The starting design is an antibody Fv modelled against a universal stress protein from Bacillaceae, where it lies across a helix, neighbouring strands and nearby loops.

Target sequence: MLRLKSILLASDGSPHASKAAEHVVTLLKGGTEYKLMIVHVIDHEASKRDAWLCMNPGARQREREEKLKPVCNIFEKAELAYSVNLTKGDPAEEIMLCSQKENVDMIVIGSRGLNAIQELMLGSVCHKVVQKADRPVLVVR

Starting design: VH: QVQLVQSGAEVKKPGASVKVSCKAFGYTFWYNLLHWVRQAPGQGLEWVGWIRPLVGYSRYAQKFQGRVTMTRDTSISTAYMELSRLRSDDTAVYYCARANLHVDFALDSWGQGTMVTVSS VL: DIQMTQSPSSVSASVGDRVTIACQASQYIKRFLNWYQQRPGKAPQLLIYKASNLQSGVPSRFSGSGSGTDFTLTINSLQPEDFATYYCQQGKKLPWTFGGGTKLEIK

Structure prediction before any mutation:
Amino acid sequence: MLRLKSILLASDGSPHASKAAEHVVTLLKGGTEYKLMIVHVIDHEASKRDAWLCMNPGARQREREEKLKPVCNIFEKAELAYSVNLTKGDPAEEIMLCSQKENVDMIVIGSRGLNAIQELMLGSVCHKVVQKADRPVLVVR
Amino acid sequence: QVQLVQSGAEVKKPGASVKVSCKAFGYTFWYNLLHWVRQAPGQGLEWVGWIRPLVGYSRYAQKFQGRVTMTRDTSISTAYMELSRLRSDDTAVYYCARANLHVDFALDSWGQGTMVTVSS
Amino acid sequence: DIQMTQSPSSVSASVGDRVTIACQASQYIKRFLNWYQQRPGKAPQLLIYKASNLQSGVPSRFSGSGSGTDFTLTINSLQPEDFATYYCQQGKKLPWTFGGGTKLEIK
Repeated sequence: MLRLKSILLASDGSPHASKAAEHVVTLLKGGTEYKLMIVHVIDHEASKRDAWLCMNPGARQREREEKLKPVCNIFEKAELAYSVNLTKGDPAEEIMLCSQKENVDMIVIGSRGLNAIQELMLGSVCHKVVQKADRPVLVVR
Repeated sequence: QVQLVQSGAEVKKPGASVKVSCKAFGYTFWYNLLHWVRQAPGQGLEWVGWIRPLVGYSRYAQKFQGRVTMTRDTSISTAYMELSRLRSDDTAVYYCARANLHVDFALDSWGQGTMVTVSS
Repeated sequence: DIQMTQSPSSVSASVGDRVTIACQASQYIKRFLNWYQQRPGKAPQLLIYKASNLQSGVPSRFSGSGSGTDFTLTINSLQPEDFATYYCQQGKKLPWTFGGGTKLEIK
């Protein structure tokens, strides 16, 4: 049987990230020993736009809190221990770099929301991670 | 090099409040939980609570619920613990300590401690 | 709350001795047990995490063992710098709780 030791949950603060977190809770139920990390990537382009437009550090902090609290609350309610890693750059590249640095056993990521034309299309970050990661990826729809 | 630097000693009267600061160096402040642990003179260690700096979520030991508030300012990598309605049995050294995932959330770095003395 | 009971509360020993310190949890905590060393006038320092793993920079004369409710810290060949107070701490369930401490004194 596969013994999970280390899980990296990629979260962008979306409802899909929250669904992925709920699935992680289910995977870890039953007392498996584990390490759990959330990675949130600030997109390079979003960072540039924030520097041009956002004048209020308090508003930026509140946005981070709003994006991450749903996933953190899921893990807190489940009494799971976890850490959060905040990085800057291309989301897929940073997720894979984090997974390599931490030598995680599995990456867990939510799929992107559906568009009006293609209901089953994966988000661009999820697609890149699935295509290029060197370790197991669990996609939660 | 990870370092936690705390504010200086405080002397307070019963009923007052104290706010202790803890500034982090050498690591990404929001990456880890920060715990507060106190030690009365000649006594053992007592957990007060923790804060998750990125989101500001916190948990407190029941005996401090309603009297302690943990906050932070991520722009200066600093956490705060405020304890109100002080009593003489709150006299203790108050430590901040980092919980690190890489040692299974053990407290792997501690501040130097802040002595809080509550006396008439 | 999970009660942590340390024994003995103090021990006198000589340099070169082997010392064993016991810690018992009131509830099953798997291996979520940490050991800290506190020298007089200093903050605690992490020695051992998750029952048996040495923190970086801790000498190999320190070792930990146990699982469930019964744990031990062993110090082989005591050195002068080892005379300190030792605390166990459970990290399974909030509130995190510490043992009462074991003061190790030079004989």

All structures and outcomes here are computed rather than measured, reflecting how a structure prediction model judges each variant's interface. HC and LC mark the antibody's heavy and light chains, each numbered sequentially.

The heavy chain makes most of the contacts. In CDR-H1, HC W30 and Y31 rest on target L86 and N85. In CDR-H2, HC R52 forms a salt bridge with target E76, while HC L54 sits against target L68 and V84. CDR-H3 sets HC L101 on target K35, M37 and S83, and HC F105 on target A81 and Y82. LC K50 adds a salt bridge with target E33.

The first candidate combines HC W30→V/HC L54→Y/LC K50→R, and the modelled interface deteriorates. The original residues supplied two hydrophobic contacts and the salt bridge to target E33. The variant cannot be placed reliably, so its contacts are unknown and no single replacement can be blamed.

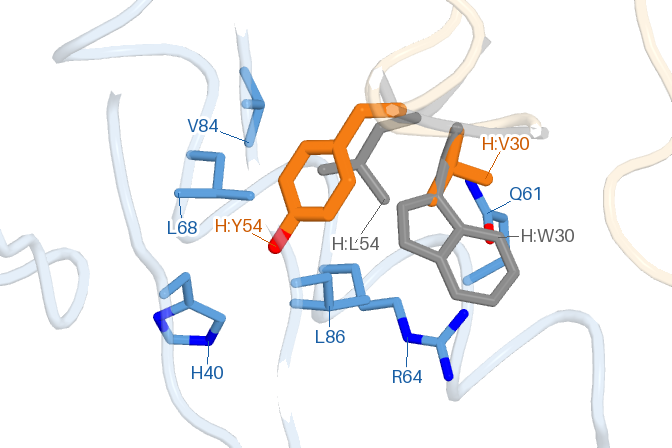
HC L54→Y/HC W30→V overlaid on the earlier pose near target Q61, L68, V84 and L86, with old side chains gray, new ones orange and target residues blue. Dashes in these pictures mark polar contacts in a single prediction; the text follows the consensus of the predictions, so the two can differ.

HC L54→N, also made from the starting design, is predicted to be damaging. Leucine touched target L68 and V84, and its backbone hydrogen-bonded to target Q61. No dependable pose emerges for asparagine, but a polar amide is plausibly a poor partner for those aliphatic side chains.

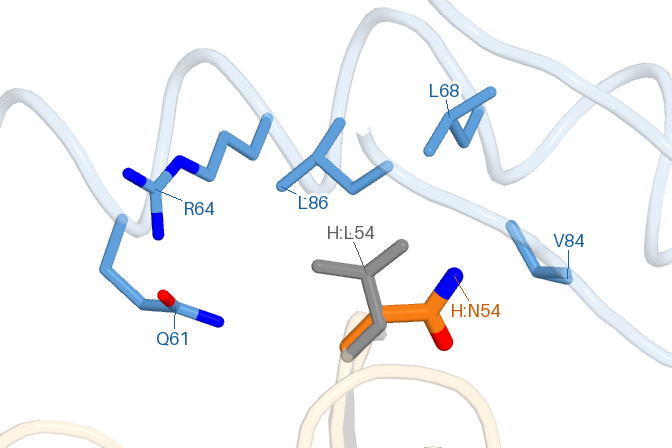
HC L54→N overlaid on the earlier pose beside target Q61, L68 and V84.

With HC D104→P, the modelled interface deteriorates. Aspartate only grazed target K35, and the variant's placement is uncertain, so contacts do not explain the result. Proline restricts the backbone and may disturb the shape of CDR-H3.

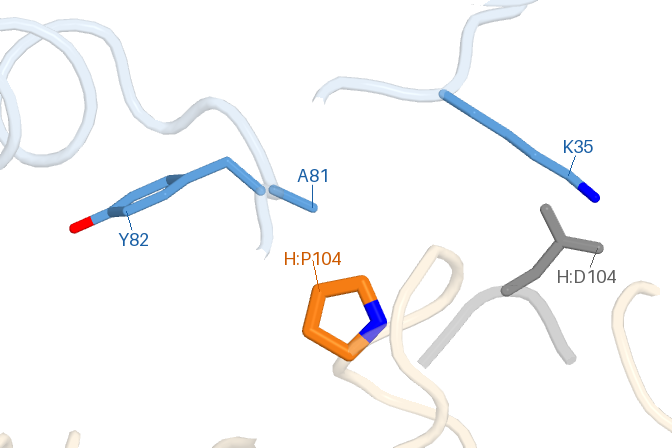
HC D104→P overlaid on the earlier pose near target K35, A81 and Y82.

Next comes HC L101→F, and the modelled interface improves greatly. Phenylalanine keeps leucine's contacts with target K35, M37 and S83 and also reaches L36. Its broad, flat ring probably covers this strand surface more fully. This candidate becomes the best design so far.

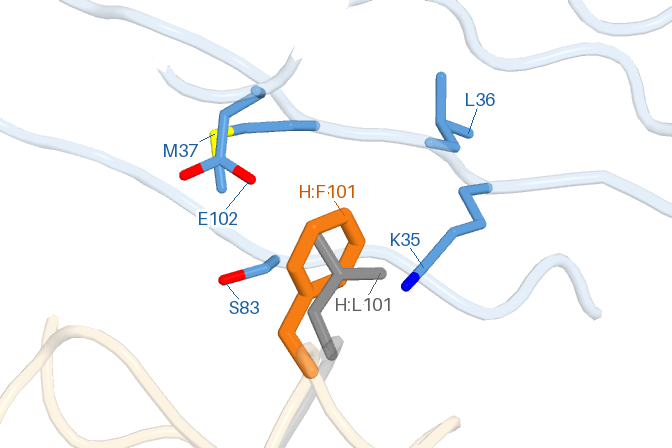
HC L101→F among target K35, L36, M37, S83 and E102.

On that background, HC W30→L/LC K50→N is predicted to be severely damaging. Leucine only brushes target L86, where tryptophan had packed, and neutral asparagine gives up the salt bridge to target E33. HC Y31 gains a contact with target L86, evidently too little to compensate. Either loss, or both, could be responsible.

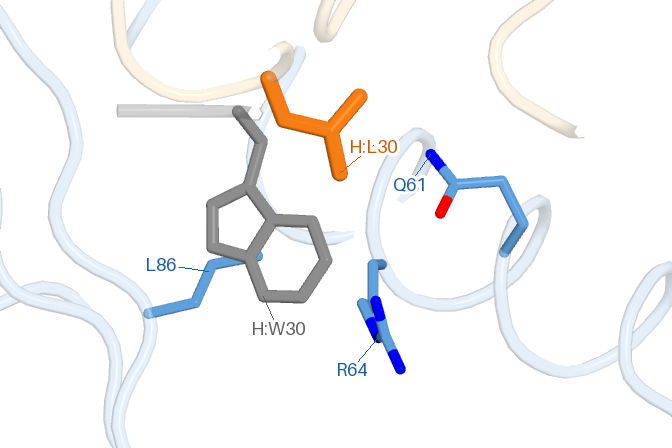
HC W30→L beside target Q61, R64 and L86.

HC F105→Y adds a single hydroxyl, and the modelled interface deteriorates sharply. The ring still lies on target A81 and Y82, and tyrosine gains a hydrogen bond to the backbone of target L36. HC Y31 also gains a backbone bond with target V84. These contacts do not explain the decline, though stripping water from the hydroxyl may cost more than its bond returns.

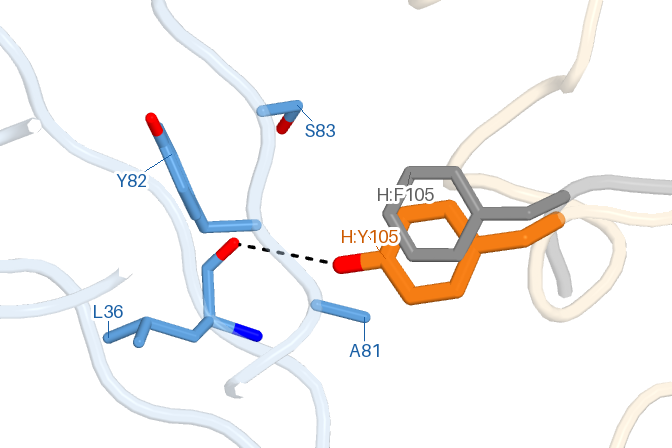
HC F105→Y with target L36, A81, Y82 and S83.

The pair HC H102→K/HC D104→I is predicted to be highly damaging. Histidine lay against target E102 and hydrogen-bonded to it, while aspartate sat at the edge of target K35. Lysine might seem a natural partner for glutamate, but there is no trustworthy pose to show such a pairing, and the two effects cannot be separated.

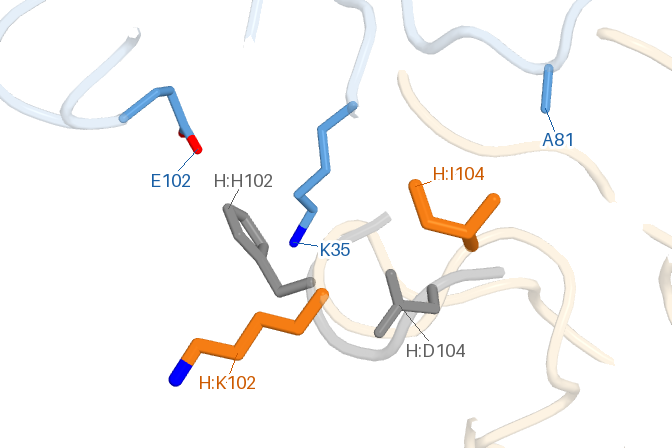
HC H102→K/HC D104→I overlaid on the earlier pose near target K35, A81 and E102.

With HC Y31→S/HC S58→T, the modelled interface improves. Serine gives up tyrosine's packing against target N85, keeps the backbone hydrogen bond to S83 and adds a backbone-to-backbone bond with V84. A smaller side chain may let the loop settle against the strand. HC position 58 makes no lasting target contact before or after, although an indirect contribution is possible. Both replacements join HC F101 in the best design so far.

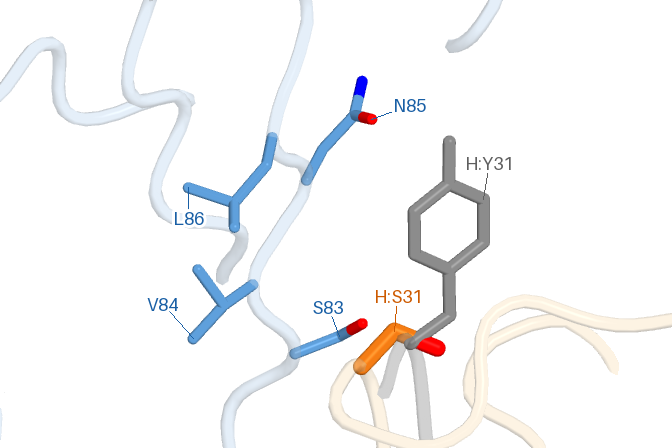
HC Y31→S alongside target S83, V84, N85 and L86.

HC Y57→S on its own is predicted to be damaging. Tyrosine stretched along the target helix over K69, N73 and E76, hydrogen-bonding to N73. Serine offers only a hydrogen bond to target E76, which apparently does not repay the lost packing in this setting.

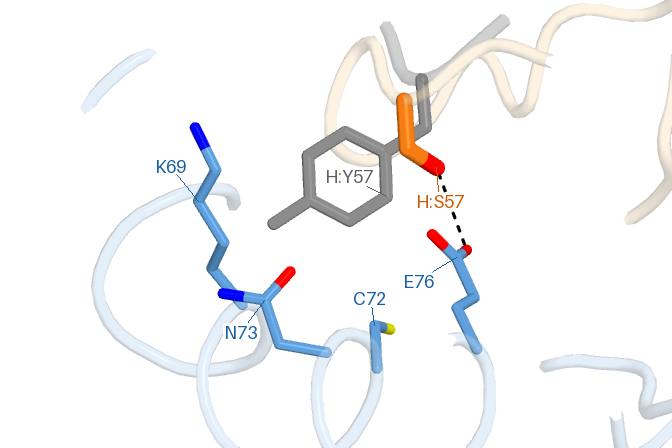
HC Y57→S facing target K69, C72, N73 and E76.

HC W30→F/HC S31→M is predicted to be tolerated, with no clear change. Phenylalanine preserves the contact with target L86, suggesting that a smaller aromatic ring can serve. Methionine keeps the backbone bond to target S83 but not the one to V84, and HC L54 and T74 lose contacts with target Q61. Neither replacement is carried forward.

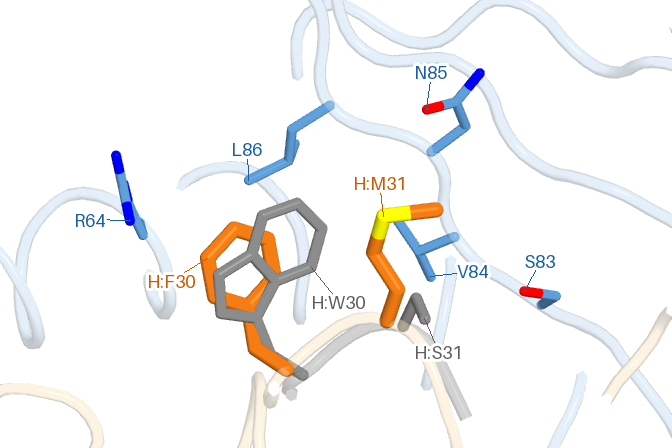
HC W30→F/HC S31→M near target S83, V84, N85 and L86.

After HC W30→T/HC N32→E/HC Y57→S, the modelled interface holds about level. Threonine scarcely reaches target L86, and serine again trades helix packing for a bond to target E76. Glutamate, however, rests on target S83, which asparagine only skimmed. HC W50, HC D104 and LC K30 gain packing contacts, while HC T74 and F101 lose some. Gains and losses seem to cancel, and the best design so far stands.

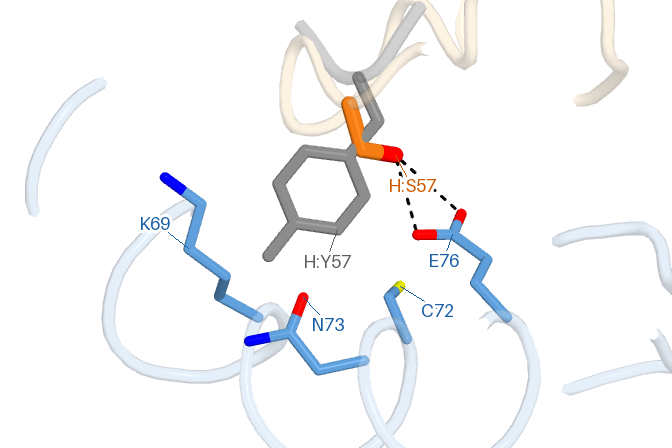
HC Y57→S, one of this candidate's replacements, near target K69, N73 and E76.

For HC F101→S/HC H102→N/LC K50→R, the modelled interface deteriorates markedly. The replaced residues covered the target strands around M37 and S83 and bonded to target E102 and E33. The variant has no reliable pose. Losing the HC F101 ring is a reasonable suspect, given its earlier effect, but this candidate does not isolate it.

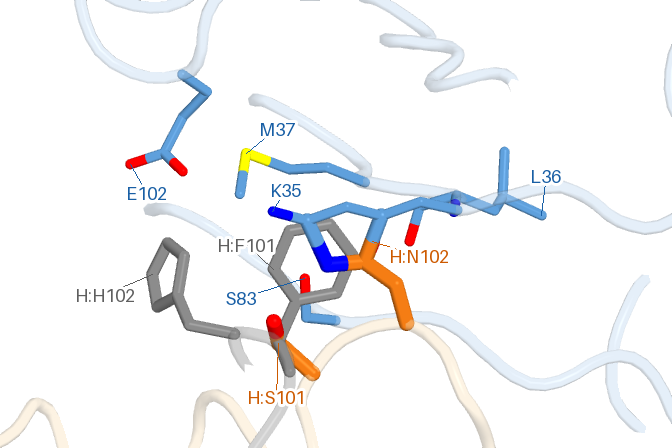
HC F101→S/HC H102→N with target K35, L36, M37, S83 and E102.

HC F105→Y returns, now alongside HC S31 and T58, and is predicted to be strongly damaging. As before, tyrosine retains the contacts with target A81 and Y82 and bonds to the backbone of L36. The same result on two backgrounds suggests that this site prefers a nonpolar ring, even with a hydrogen bond on offer.

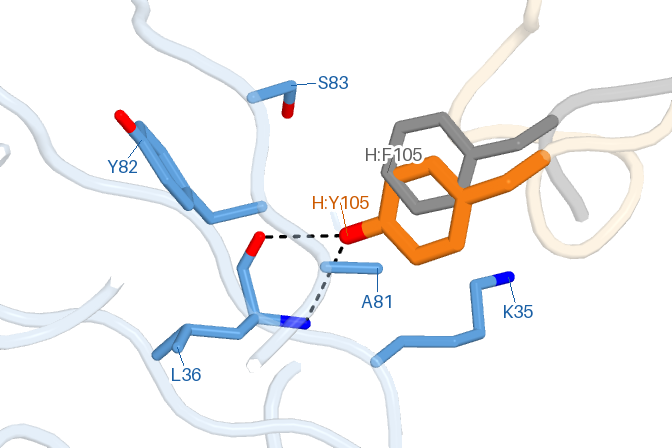
HC F105→Y amid target K35, L36, A81 and Y82.

HC N32→E/HC R52→Q/HC Y57→S is predicted to be advantageous, and all three replacements are kept. Glutamate now hydrogen-bonds to target S83. Glutamine still touches target Y82 but surrenders arginine's hydrogen bonds there and its salt bridge to target E76, which now accepts hydrogen bonds from HC S57 and W50. HC L33 gains packing on target A81 and Y82, while HC L54, T74 and H102 lose some of theirs. Shorter CDR-H2 side chains may let their neighbours approach the target. Since HC Y57→S alone was unfavorable, its effect appears to depend on the accompanying changes.

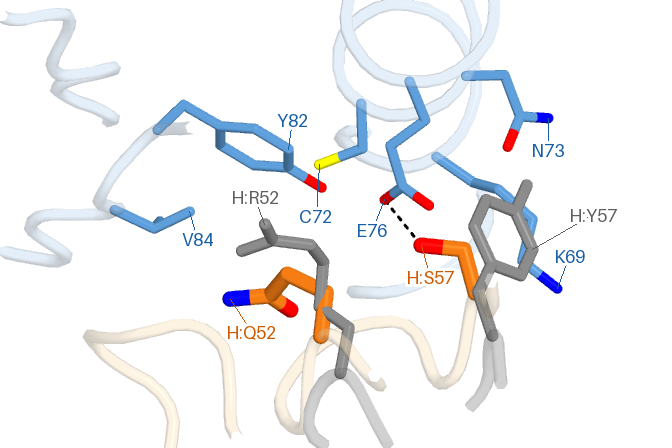
HC R52→Q/HC Y57→S beside target K69, N73, E76 and Y82.

The best design overall carries HC Y31→S/HC N32→E/HC R52→Q/HC Y57→S/HC S58→T/HC L101→F. Its interface is confidently modelled and greatly improved over the start.

Its sequence: VH: QVQLVQSGAEVKKPGASVKVSCKAFGYTFWSELLHWVRQAPGQGLEWVGWIQPLVGSTRYAQKFQGRVTMTRDTSISTAYMELSRLRSDDTAVYYCARANFHVDFALDSWGQGTMVTVSS VL: DIQMTQSPSSVSASVGDRVTIACQASQYIKRFLNWYQQRPGKAPQLLIYKASNLQSGVPSRFSGSGSGTDFTLTINSLQPEDFATYYCQQGKKLPWTFGGGTKLEIK

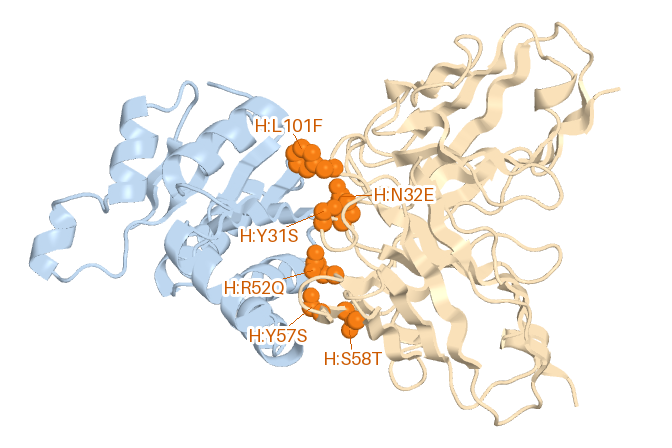
The whole final complex, with the target pale blue, the binder pale orange and side chains that differ from the start as orange spheres.

Against this target, the predictions favor phenylalanine at HC 101, over target K35, L36, M37 and S83, and at HC 105, against target A81 and Y82. Around that core, they favor a small HC 31 whose backbone pairs with target V84, and glutamate at HC 32 together with shorter polar residues at HC 52 and 57, though these gains appear only in combinations. The preferred design also retains HC H102 by target E102, LC K50 by target E33 and an aromatic HC 30, which can give way to threonine when other positions change too. The predictions argue against tyrosine at HC 105, proline at HC 104, asparagine at HC 54, and shrinking HC Y57 to serine by itself.